Sixteen Steps in Editing a Small Helical Binder for a DNA Alkylation Repair Enzyme

The target is the DNA alkylation repair enzyme from Christiangramia, and the binder is a 65-residue miniprotein.

Target sequence: MSKNDKSEIKIELDSVFKTDQKYRRMLQDTVDKYGWNSPQIEDLWKRQSKLDSINLIKVLKIIKKINTYPGDSIVGYPTRKAAFFVLQHAPDSIQDQYLPMIIKASKNGQLDEDLAAMYHDRYLMHRGLPQIYGSQFLIKTKKDSITGKEEKVFELYKIKDTSKVDSLRRMVGLIPLKEYKRINNIQEKK
Starting binder sequence: MKKYSKEETIKLATKFLRELLKDEDKIQVAIKLIENDIDKFDKEFTEEEIKELAEEAVFQLGFSI

Predicted starting complex, target first:
């Protein structure tokens, strides 16, 4: 692959990552200001969803052209992560289709191991199977029994082997599960 | 384009994190994630790349839904 081809791919993927994150990075401020069930949050996700669709077309075209994950050897760090984020935000069936490519890219040092671990867990969740690394959670709406207010609750998705999960997380560079749950306010299922 | 040393990268990334996050506890966790990433690489980063490091650290904290 020519130096110019790699440069063009890097430029496009840097642009794609910016638009992938454009409205996502506004989420916390918008929630703080307007609440989870606000028209402003709904509008934010509507705008981001349009960008996600556009980005997916661009990433799939690149993957088809080069017949591999556009990883570190092609675009370097941190750009190697861009295609991953777009695929992670794709419809479930497309995400699942690309799992073998993501796993291979990680094993070959082309993609970060923590990201590949999160992608693998999401694949397992889509199939109703227990996750390996504890990276995935369910979003539930919970109604306060006294006030009647509805709020979003993040509930940890079932884990295959809770006794091994932290050693597995350490191996792939994920923070300890307890810390992850604490900073994201992720609840345990009973 | 200007390149930043590892120490300068952490300082600038922290500035970007404070623009993205209000929770100091989350900021400190994100700083550690960036420090670990920087330590893995023998390269200097541009300002735009440092902004991307900060944004990715926020993503890894669980805001990717």
């Amino acid at each position: 692959m020519s130096k110019n081809d790699k440069s063009e791919i890097k430029i496009e993927l840097d642009s794609v990552f910016k638009t992938d994150q454009k409205y996502r990075r506004m989420l916390q401020d918008t929630v703080d200001k307007y609440g989870w069930n606000s028209p402003q949050i709904e509008d934010l996700w509507k705008r981001q969803s349009k960008l996600d669709s556009i980005n997916l077309i661009k990433v799939l075209k690149i993957i088809k052209k080069i017949n591999t994950y556009p990883g570190d050897s092609i675009v370097g760090y941190p750009t190697r992560k861009a295609a991953f984020f777009v695929l992670q935000h794709a419809p479930d069936s497309i995400q699942d289709q690309y799992l073998p490519m993501i796993i291979k890219a990680s094993k070959n040092g082309q993609l970060d191991e923590d990201l590949a671990a999160m992608y693998h867990d999401r694949y397992l969740m889509h199939r109703g199977l227990p996750q390996i690394y504890g990276s995935q959670f369910l979003i539930k709406t919970k109604k306060d029994s006294i006030t009647g207010k509805e709020e979003k609750v993040f509930e940890l998705y079932k884990i295959k082997d809770t006794s091994k999960v932290d050693s597995l997380r350490r191996m792939v560079g994920l923070i300890p599960l307890k810390e992850y749950k604490r900073i994201n306010n992720i609840q345990e299922k009973k | 384009m200007k390149k930043y040393s590892k120490e300068e990268t952490i300082k600038l990334a922290t500035k970007f994190l404070r623009e993205l996050l209000k929770d100091e506890d989350k900021i400190q966790v994100a700083i550690k994630l960036i420090e670990n990433d920087i330590d893995k690489f023998d390269k200097e980063f541009t300002e735009e790349e440092i902004k991307e490091l900060a944004e990715e650290a926020v993503f890894q904290l669980g805001f990717s839904i």

Every structure and outcome here is computed; none of these binders has been made or tested, so all effects on binding are predictions.

Step 1 makes three edits to the starting binder, the first incumbent: D25Y and D37Y in the second helix and F63N in the loop near the chain's end. The model has no trustworthy placement for the incumbent, so what Asp25, Asp37 and Phe63 touch cannot be said. If the binder takes on these edits, its engagement with the target will likely be impaired. The edited design has no reliable placement either, so contacts cannot explain the drop. The incumbent stays.

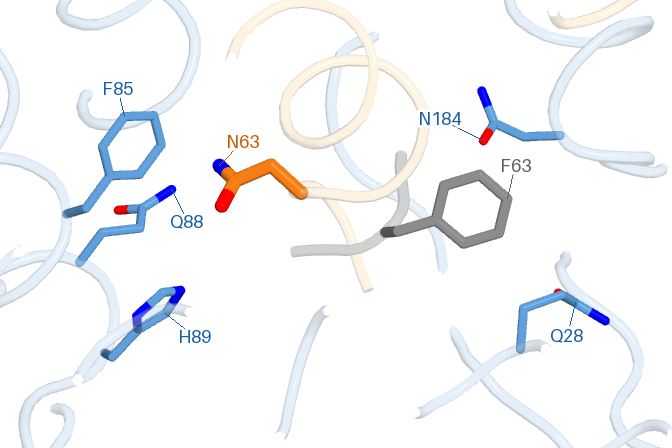
The F63N edit, with the old side chain in gray, the new one in orange and target residues Gln28, Phe85, Gln88, His89 and Asn184 in blue. In every panel, a dashed line is a polar contact in that particular model; only those that persist from model to model count as bonds in the text.

Step 2 tries Q60N alone, in the binder's third helix. Asparagine keeps glutamine's amide on a shorter side chain. What Gln60 touches is still unknown. The predicted outcome of Q60N for engagement of the target is a loss. With no dependable pose before or after, the reason stays open, and Gln60 is kept.

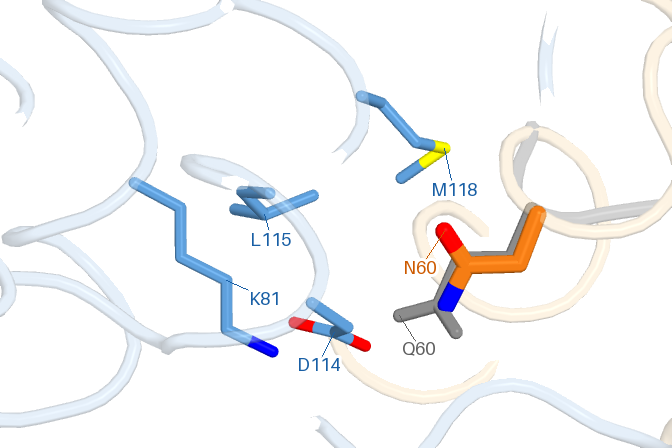
The Q60N edit beside target residues Lys81, Asp114, Leu115 and Met118.

Step 3 tries K43F, which swaps a charged side chain for an aromatic one in the loop between the second and third helices. The old contacts of Lys43 are again unresolved. Computed scoring of K43F against the target places it below the incumbent. No confident placement emerges, so the contacts offer no explanation, and Lys43 stays.

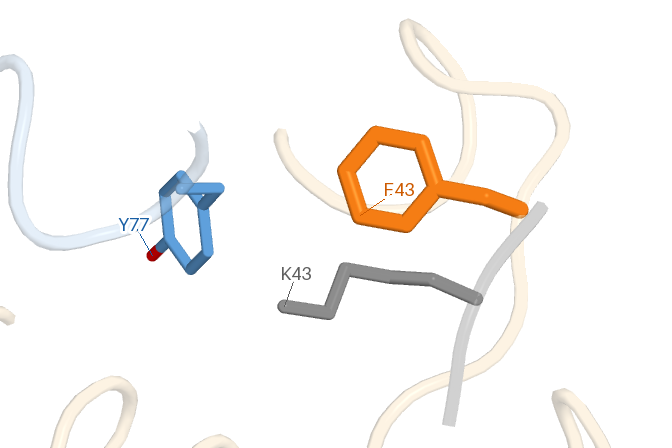
The K43F edit beside target residue Tyr77.

Step 4 combines N36R in the second helix with F59M and L61I in the third. The incumbent's contacts at all three positions remain unknown. If the binder takes on these edits, its engagement with the target is predicted to be greatly enhanced. The model now places the binder with confidence. Arg36 forms a salt bridge with the target's Asp114 and its side chain hydrogen-bonds to the backbone of Gly173; Met59 packs against Gln21, Arg24 and Phe85; the backbone of Ile61 hydrogen-bonds to Asn184. A basic residue facing an acidic one probably helps, but the edits share the credit. All three are carried forward.

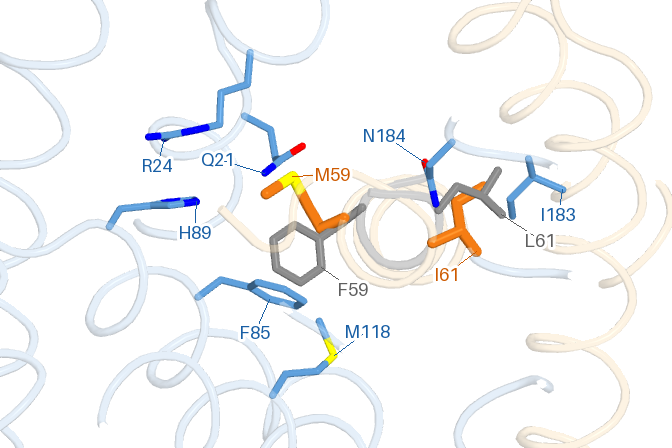
The F59M and L61I edits beside target residues Gln21, Arg24, Phe85, His89, Met118, Ile183 and Asn184.

Step 5 makes K26L in the second helix with E49L and E56V in the third. In the incumbent, Lys26 packs on the target's Ile183, Glu49 pairs with Lys10 and rests on Pro78, and Glu56 lies against Phe17, Lys81 and Phe85. The predicted outcome of this trio for engagement of the target is a large loss, and the confident placement disappears. Removing two acids that sit near basic target residues may contribute, though the step cannot separate the edits. None is kept.

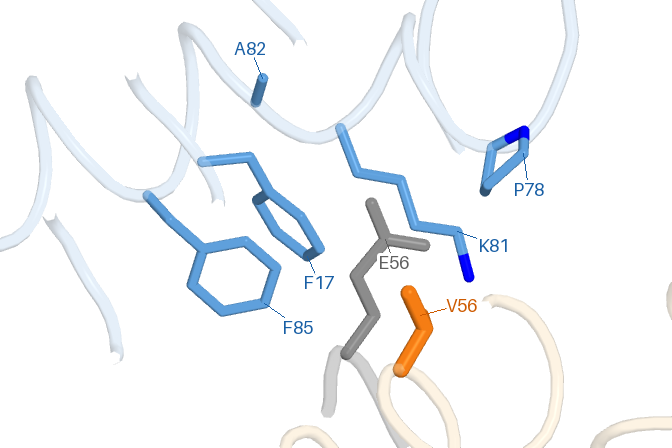
The E56V edit beside target residues Phe17, Pro78, Lys81, Ala82 and Phe85.

Step 6 tries E52M alone, in the third helix. Glu52 packs on the target's Phe17 and Pro78 but holds its negative charge close to Asp14. Predicted scoring of E52M against the target places it above the incumbent. Met52 still packs on Phe17 and Pro78 and adds Thr79. The likely reason is that an uncharged, greasy side chain keeps the packing and ends the repulsion from Asp14. The gain comes even though Glu49 loses its salt bridge with Lys10. E52M is carried forward.

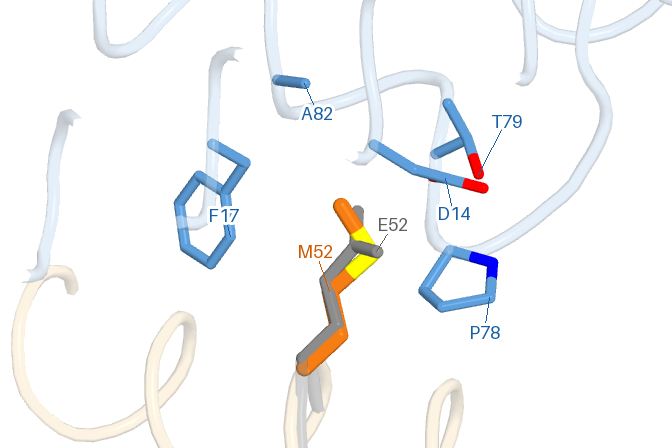
The E52M edit beside target residues Asp14, Phe17, Pro78, Thr79 and Ala82.

Step 7 tries I65L at the binder's last residue. Ile65 hydrogen-bonds through its backbone to the target's Arg24 and packs on Trp45. If the binder takes on I65L, its engagement with the target will likely be preserved. Leu65 makes only slight contact with Leu27, which suggests that the chain end's contacts matter little to the prediction. The incumbent keeps Ile65.

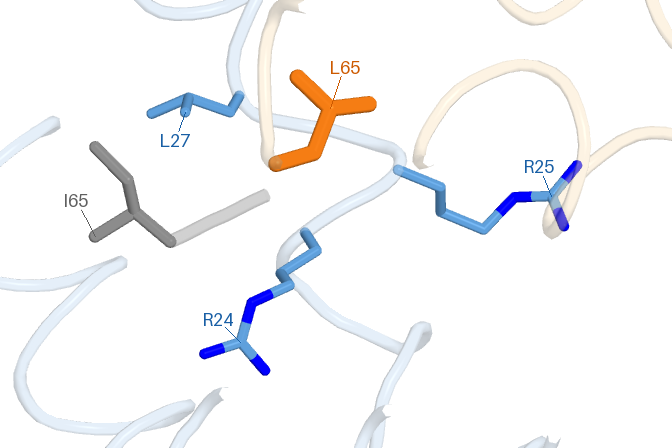
The I65L edit, with the old binder laid onto the new pose, beside target residues Arg24, Arg25 and Leu27.

Step 8 makes D25K and V29I in the second helix and E49Y in the third. Asp25 forms a salt bridge with the target's Arg182, Val29 packs on Ile175, Glu179 and Ile183, and Glu49 rests on Pro78. The predicted outcome of these edits for engagement of the target is a large loss, with no confident placement left. Lysine at 25 would bring a positive charge towards Arg182, a plausible part of the cost, but the edits are not tested apart. All are dropped.

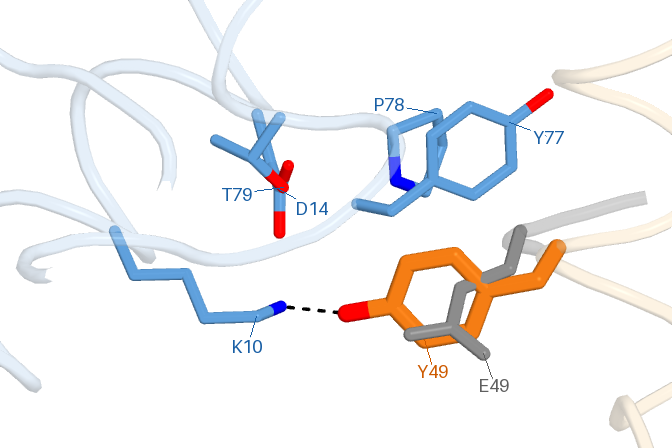
The E49Y edit beside target residues Lys10, Asp14, Tyr77, Pro78 and Thr79.

Step 9 makes D23S and F41H in loops and E48D in the third helix. Asp23 only grazes the target's Ile183, Phe41 packs on Tyr77, and Glu48 forms a salt bridge with Lys18. Predicted scoring of the trio against the target places it level with the incumbent. Ser23 has no lasting contact, His41 still packs on Tyr77, and Asp48 still pairs with Lys18. Keeping an aromatic ring at 41 and an acid at 48 probably explains the small effect. The incumbent is unchanged.

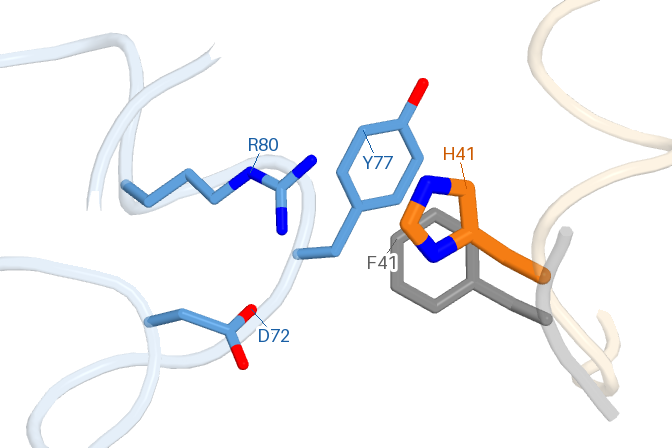
The F41H edit beside target residues Asp72, Tyr77 and Arg80.

Step 10 returns to the loop between the first two helices with D23L alone. Asp23 still does no more than brush the target's Ile183. If the binder takes on D23L, its engagement with the target is predicted to be severely impaired. Leu23 finds no steady partner, and the whole pose shifts: Arg36 loses its salt bridge with Asp114, while Lys2, Tyr4 and Lys11 meet Ile146. A greasy side chain may suit this loop poorly, but the local contacts do not account for so large a drop. Asp23 stays.

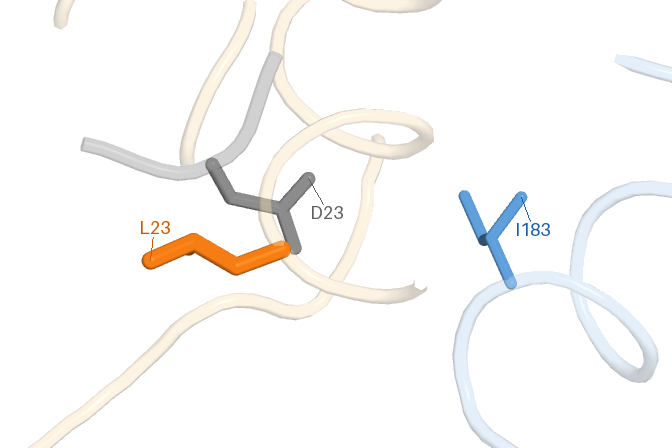
The D23L edit beside target residue Ile183.

Step 11 combines R18K in the first helix, Q60N in the third and I65L at the chain end. Arg18 has no steady target contact. Gln60 hydrogen-bonds to the target's Lys81 and Asp114 and packs on Leu115, while Ile65 has its backbone bond to Arg24 and its packing on Trp45. The predicted outcome of the combination for engagement of the target is an improvement. Asn60 keeps Asp114, hydrogen-bonds to the backbone of Gly173 and Ile175, and packs on Leu174. Lys18 still touches nothing steadily, and Leu65 barely meets Trp36. The shorter amide may suit this backbone-lined spot, but credit remains shared, and Q60N alone scores worse in the starting design. All three edits are carried forward.

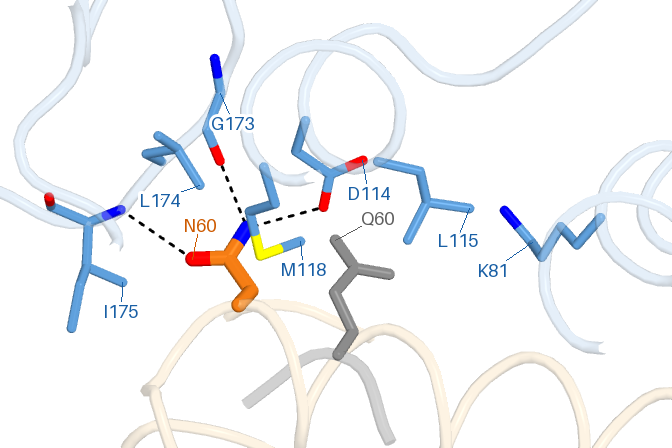
The Q60N edit beside target residues Lys81, Asp114, Leu115, Met118, Gly173, Leu174 and Ile175.

Step 12 makes K32R in the second helix, K43Q in the loop and K51Y in the third helix. Lys32 has no steady contact, the side chain of Lys43 hydrogen-bonds to the backbone of the target's Tyr77, and Lys51 packs on Phe17 and Arg25 despite sharing Arg25's positive charge. Predicted scoring of these edits against the target places them level with the incumbent. Arg32 gains a salt bridge with Glu179, Gln43 keeps the bond to Tyr77, and Tyr51 packs on Phe17, Gln21 and Arg25. Gln43 probably costs little because it is still polar. No edit is adopted.

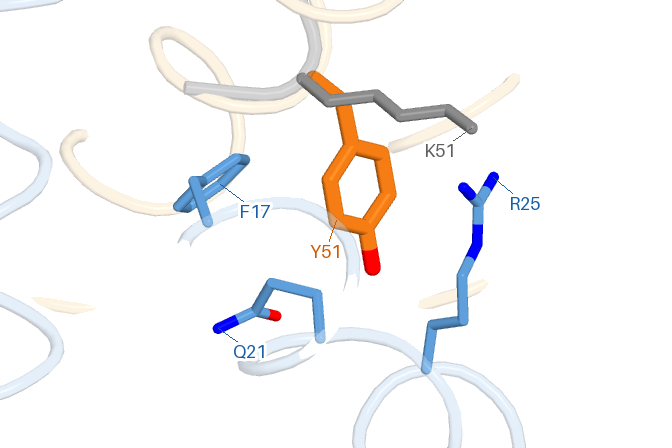
The K51Y edit, made alongside K32R and K43Q, beside target residues Phe17, Gln21 and Arg25.

Step 13 makes F45L in the loop, L53K in the third helix and F63H near the chain end. Phe45 and Leu53 both pack on the target's Tyr77 and Pro78, and Phe63 touches Gln28 only lightly. If the binder takes on these edits, its engagement with the target will likely be badly impaired. The confident placement is lost. A charged lysine is a poor match for the greasy contact Leu53 makes, which may be part of the cost, though the edits cannot be told apart. The incumbent stands.

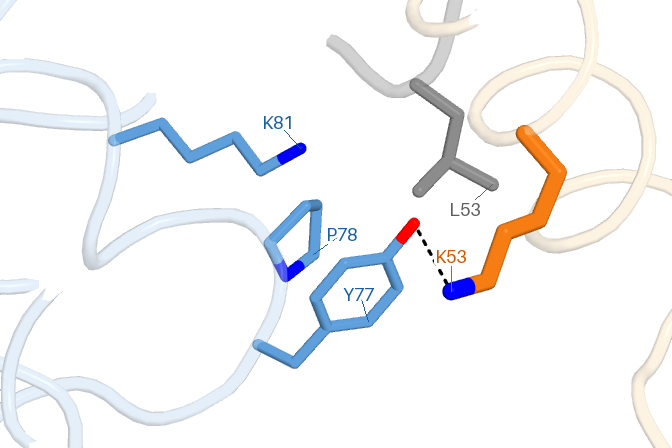
The L53K edit beside target residues Tyr77, Pro78 and Lys81.

Step 14 tests K51Y alone. Lys51 packs on the target's Phe17 and Arg25, with its charge near Arg25's. The predicted outcome of K51Y for engagement of the target is no real change. Tyr51 packs on Phe17, Gln21 and Arg25, and Met52 gains Lys81 but loses Asp14. Less repulsion and more packing at 51 may be offset by contacts lost nearby, such as Met59's with Leu115. Lys51 is kept.

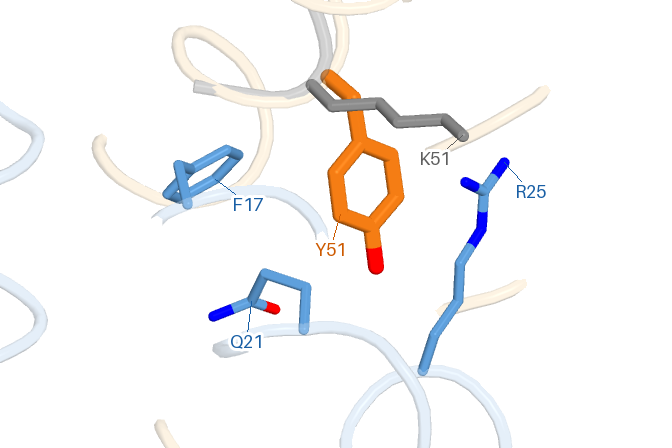
The K51Y edit, made alone, beside target residues Phe17, Gln21 and Arg25.

Step 15 makes F45Y in the loop with E49R and E55D in the third helix. Phe45 packs on the target's Tyr77 and Pro78, Glu49 pairs with Lys10 and rests on Pro78, and Glu55 packs on Phe17, Gln21 and Phe85. Predicted scoring of this trio against the target places it far below the incumbent. The pose shifts. Tyr45 loses steady contact; Arg49 sits near the like-charged Lys10, though it pairs with Asp14 and hydrogen-bonds to Thr79 and the backbone of Tyr77; Asp55 pairs with Arg25 but gives up Phe85. Lost packing probably outweighs the new polar contacts, with no single edit to blame. All three are dropped.

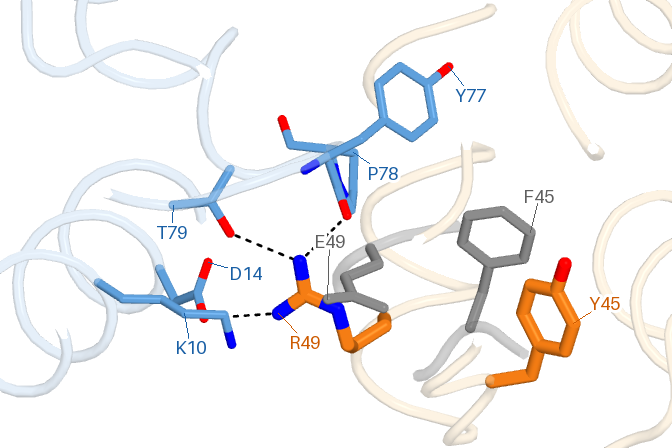
The E49R and F45Y edits beside target residues Lys10, Asp14, Tyr77, Pro78 and Thr79.

Step 16 makes E48D, K51Y and E56S, all in the third helix. Glu48 packs on the target's Phe17 and Lys18, and Lys51 on Phe17 and Arg25. Glu56 pairs with Lys81 and packs on Leu115, but lies near the acids Asp112 and Asp114. If the binder takes on these edits, its engagement with the target will likely be preserved. Asp48 pairs with Lys18, Tyr51 adds a hydrogen bond to Gln21, and Ser56 hydrogen-bonds to Lys81. At 56, losing both the attraction to Lys81 and the repulsion from the acids may roughly balance. The incumbent remains.

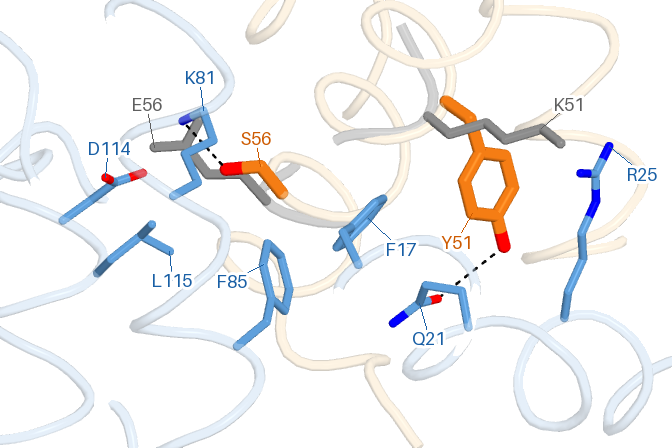
The E56S and K51Y edits beside target residues Phe17, Gln21, Arg25, Lys81, Phe85, Asp114 and Leu115.

The best design overall is therefore the one from step 11, carrying R18K, N36R, E52M, F59M, Q60N, L61I and I65L. It is predicted to be far better than the starting binder, with a confident interface.

Final binder sequence: MKKYSKEETIKLATKFLKELLKDEDKIQVAIKLIERDIDKFDKEFTEEEIKMLAEEAVMNIGFSL

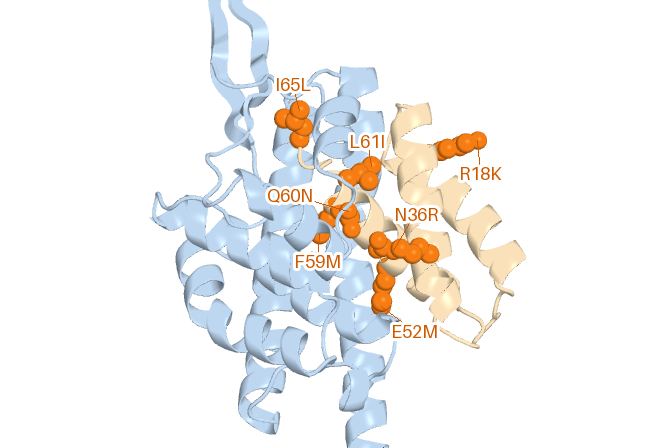
The whole final complex, with the target in pale blue, the binder in pale orange and the side chains that differ from the start as orange spheres.

For this target, the predictions favor a third helix that is greasy where it meets Phe17, Pro78 and Phe85. The clearest lesson is at position 52, where methionine beats glutamate in a test of that edit alone, so an acid beside Asp14 is best avoided. Leucine at 53 and methionine at 59 also pack in the best design, as does phenylalanine at 45 in the loop before the helix. Replacing Phe45 with leucine or tyrosine accompanies large predicted losses, always with other edits present.

Charge should complement the target. The predictions favor an acid at 25, facing Arg182, and at 49, near Lys10 and Pro78; every replacement tried at either position falls in a losing group, so the evidence is consistent but not isolated. At 48, glutamate and aspartate both serve opposite Lys18. Position 56 tolerates serine, while valine appears only in a group that fails badly. Arginine at 36 and asparagine at 60 reach the stretch around Asp114 and Gly173 in the best design, but each arrives with other edits, and asparagine at 60 scores worse in the starting binder.

Some positions are more forgiving. Position 51 accepts lysine or tyrosine, 41 appears to accept phenylalanine or histidine, and 43 seems to want a polar side chain that can reach the backbone of Tyr77. Leucine at 23 is the change to avoid in the first loop, although its contacts do not show why.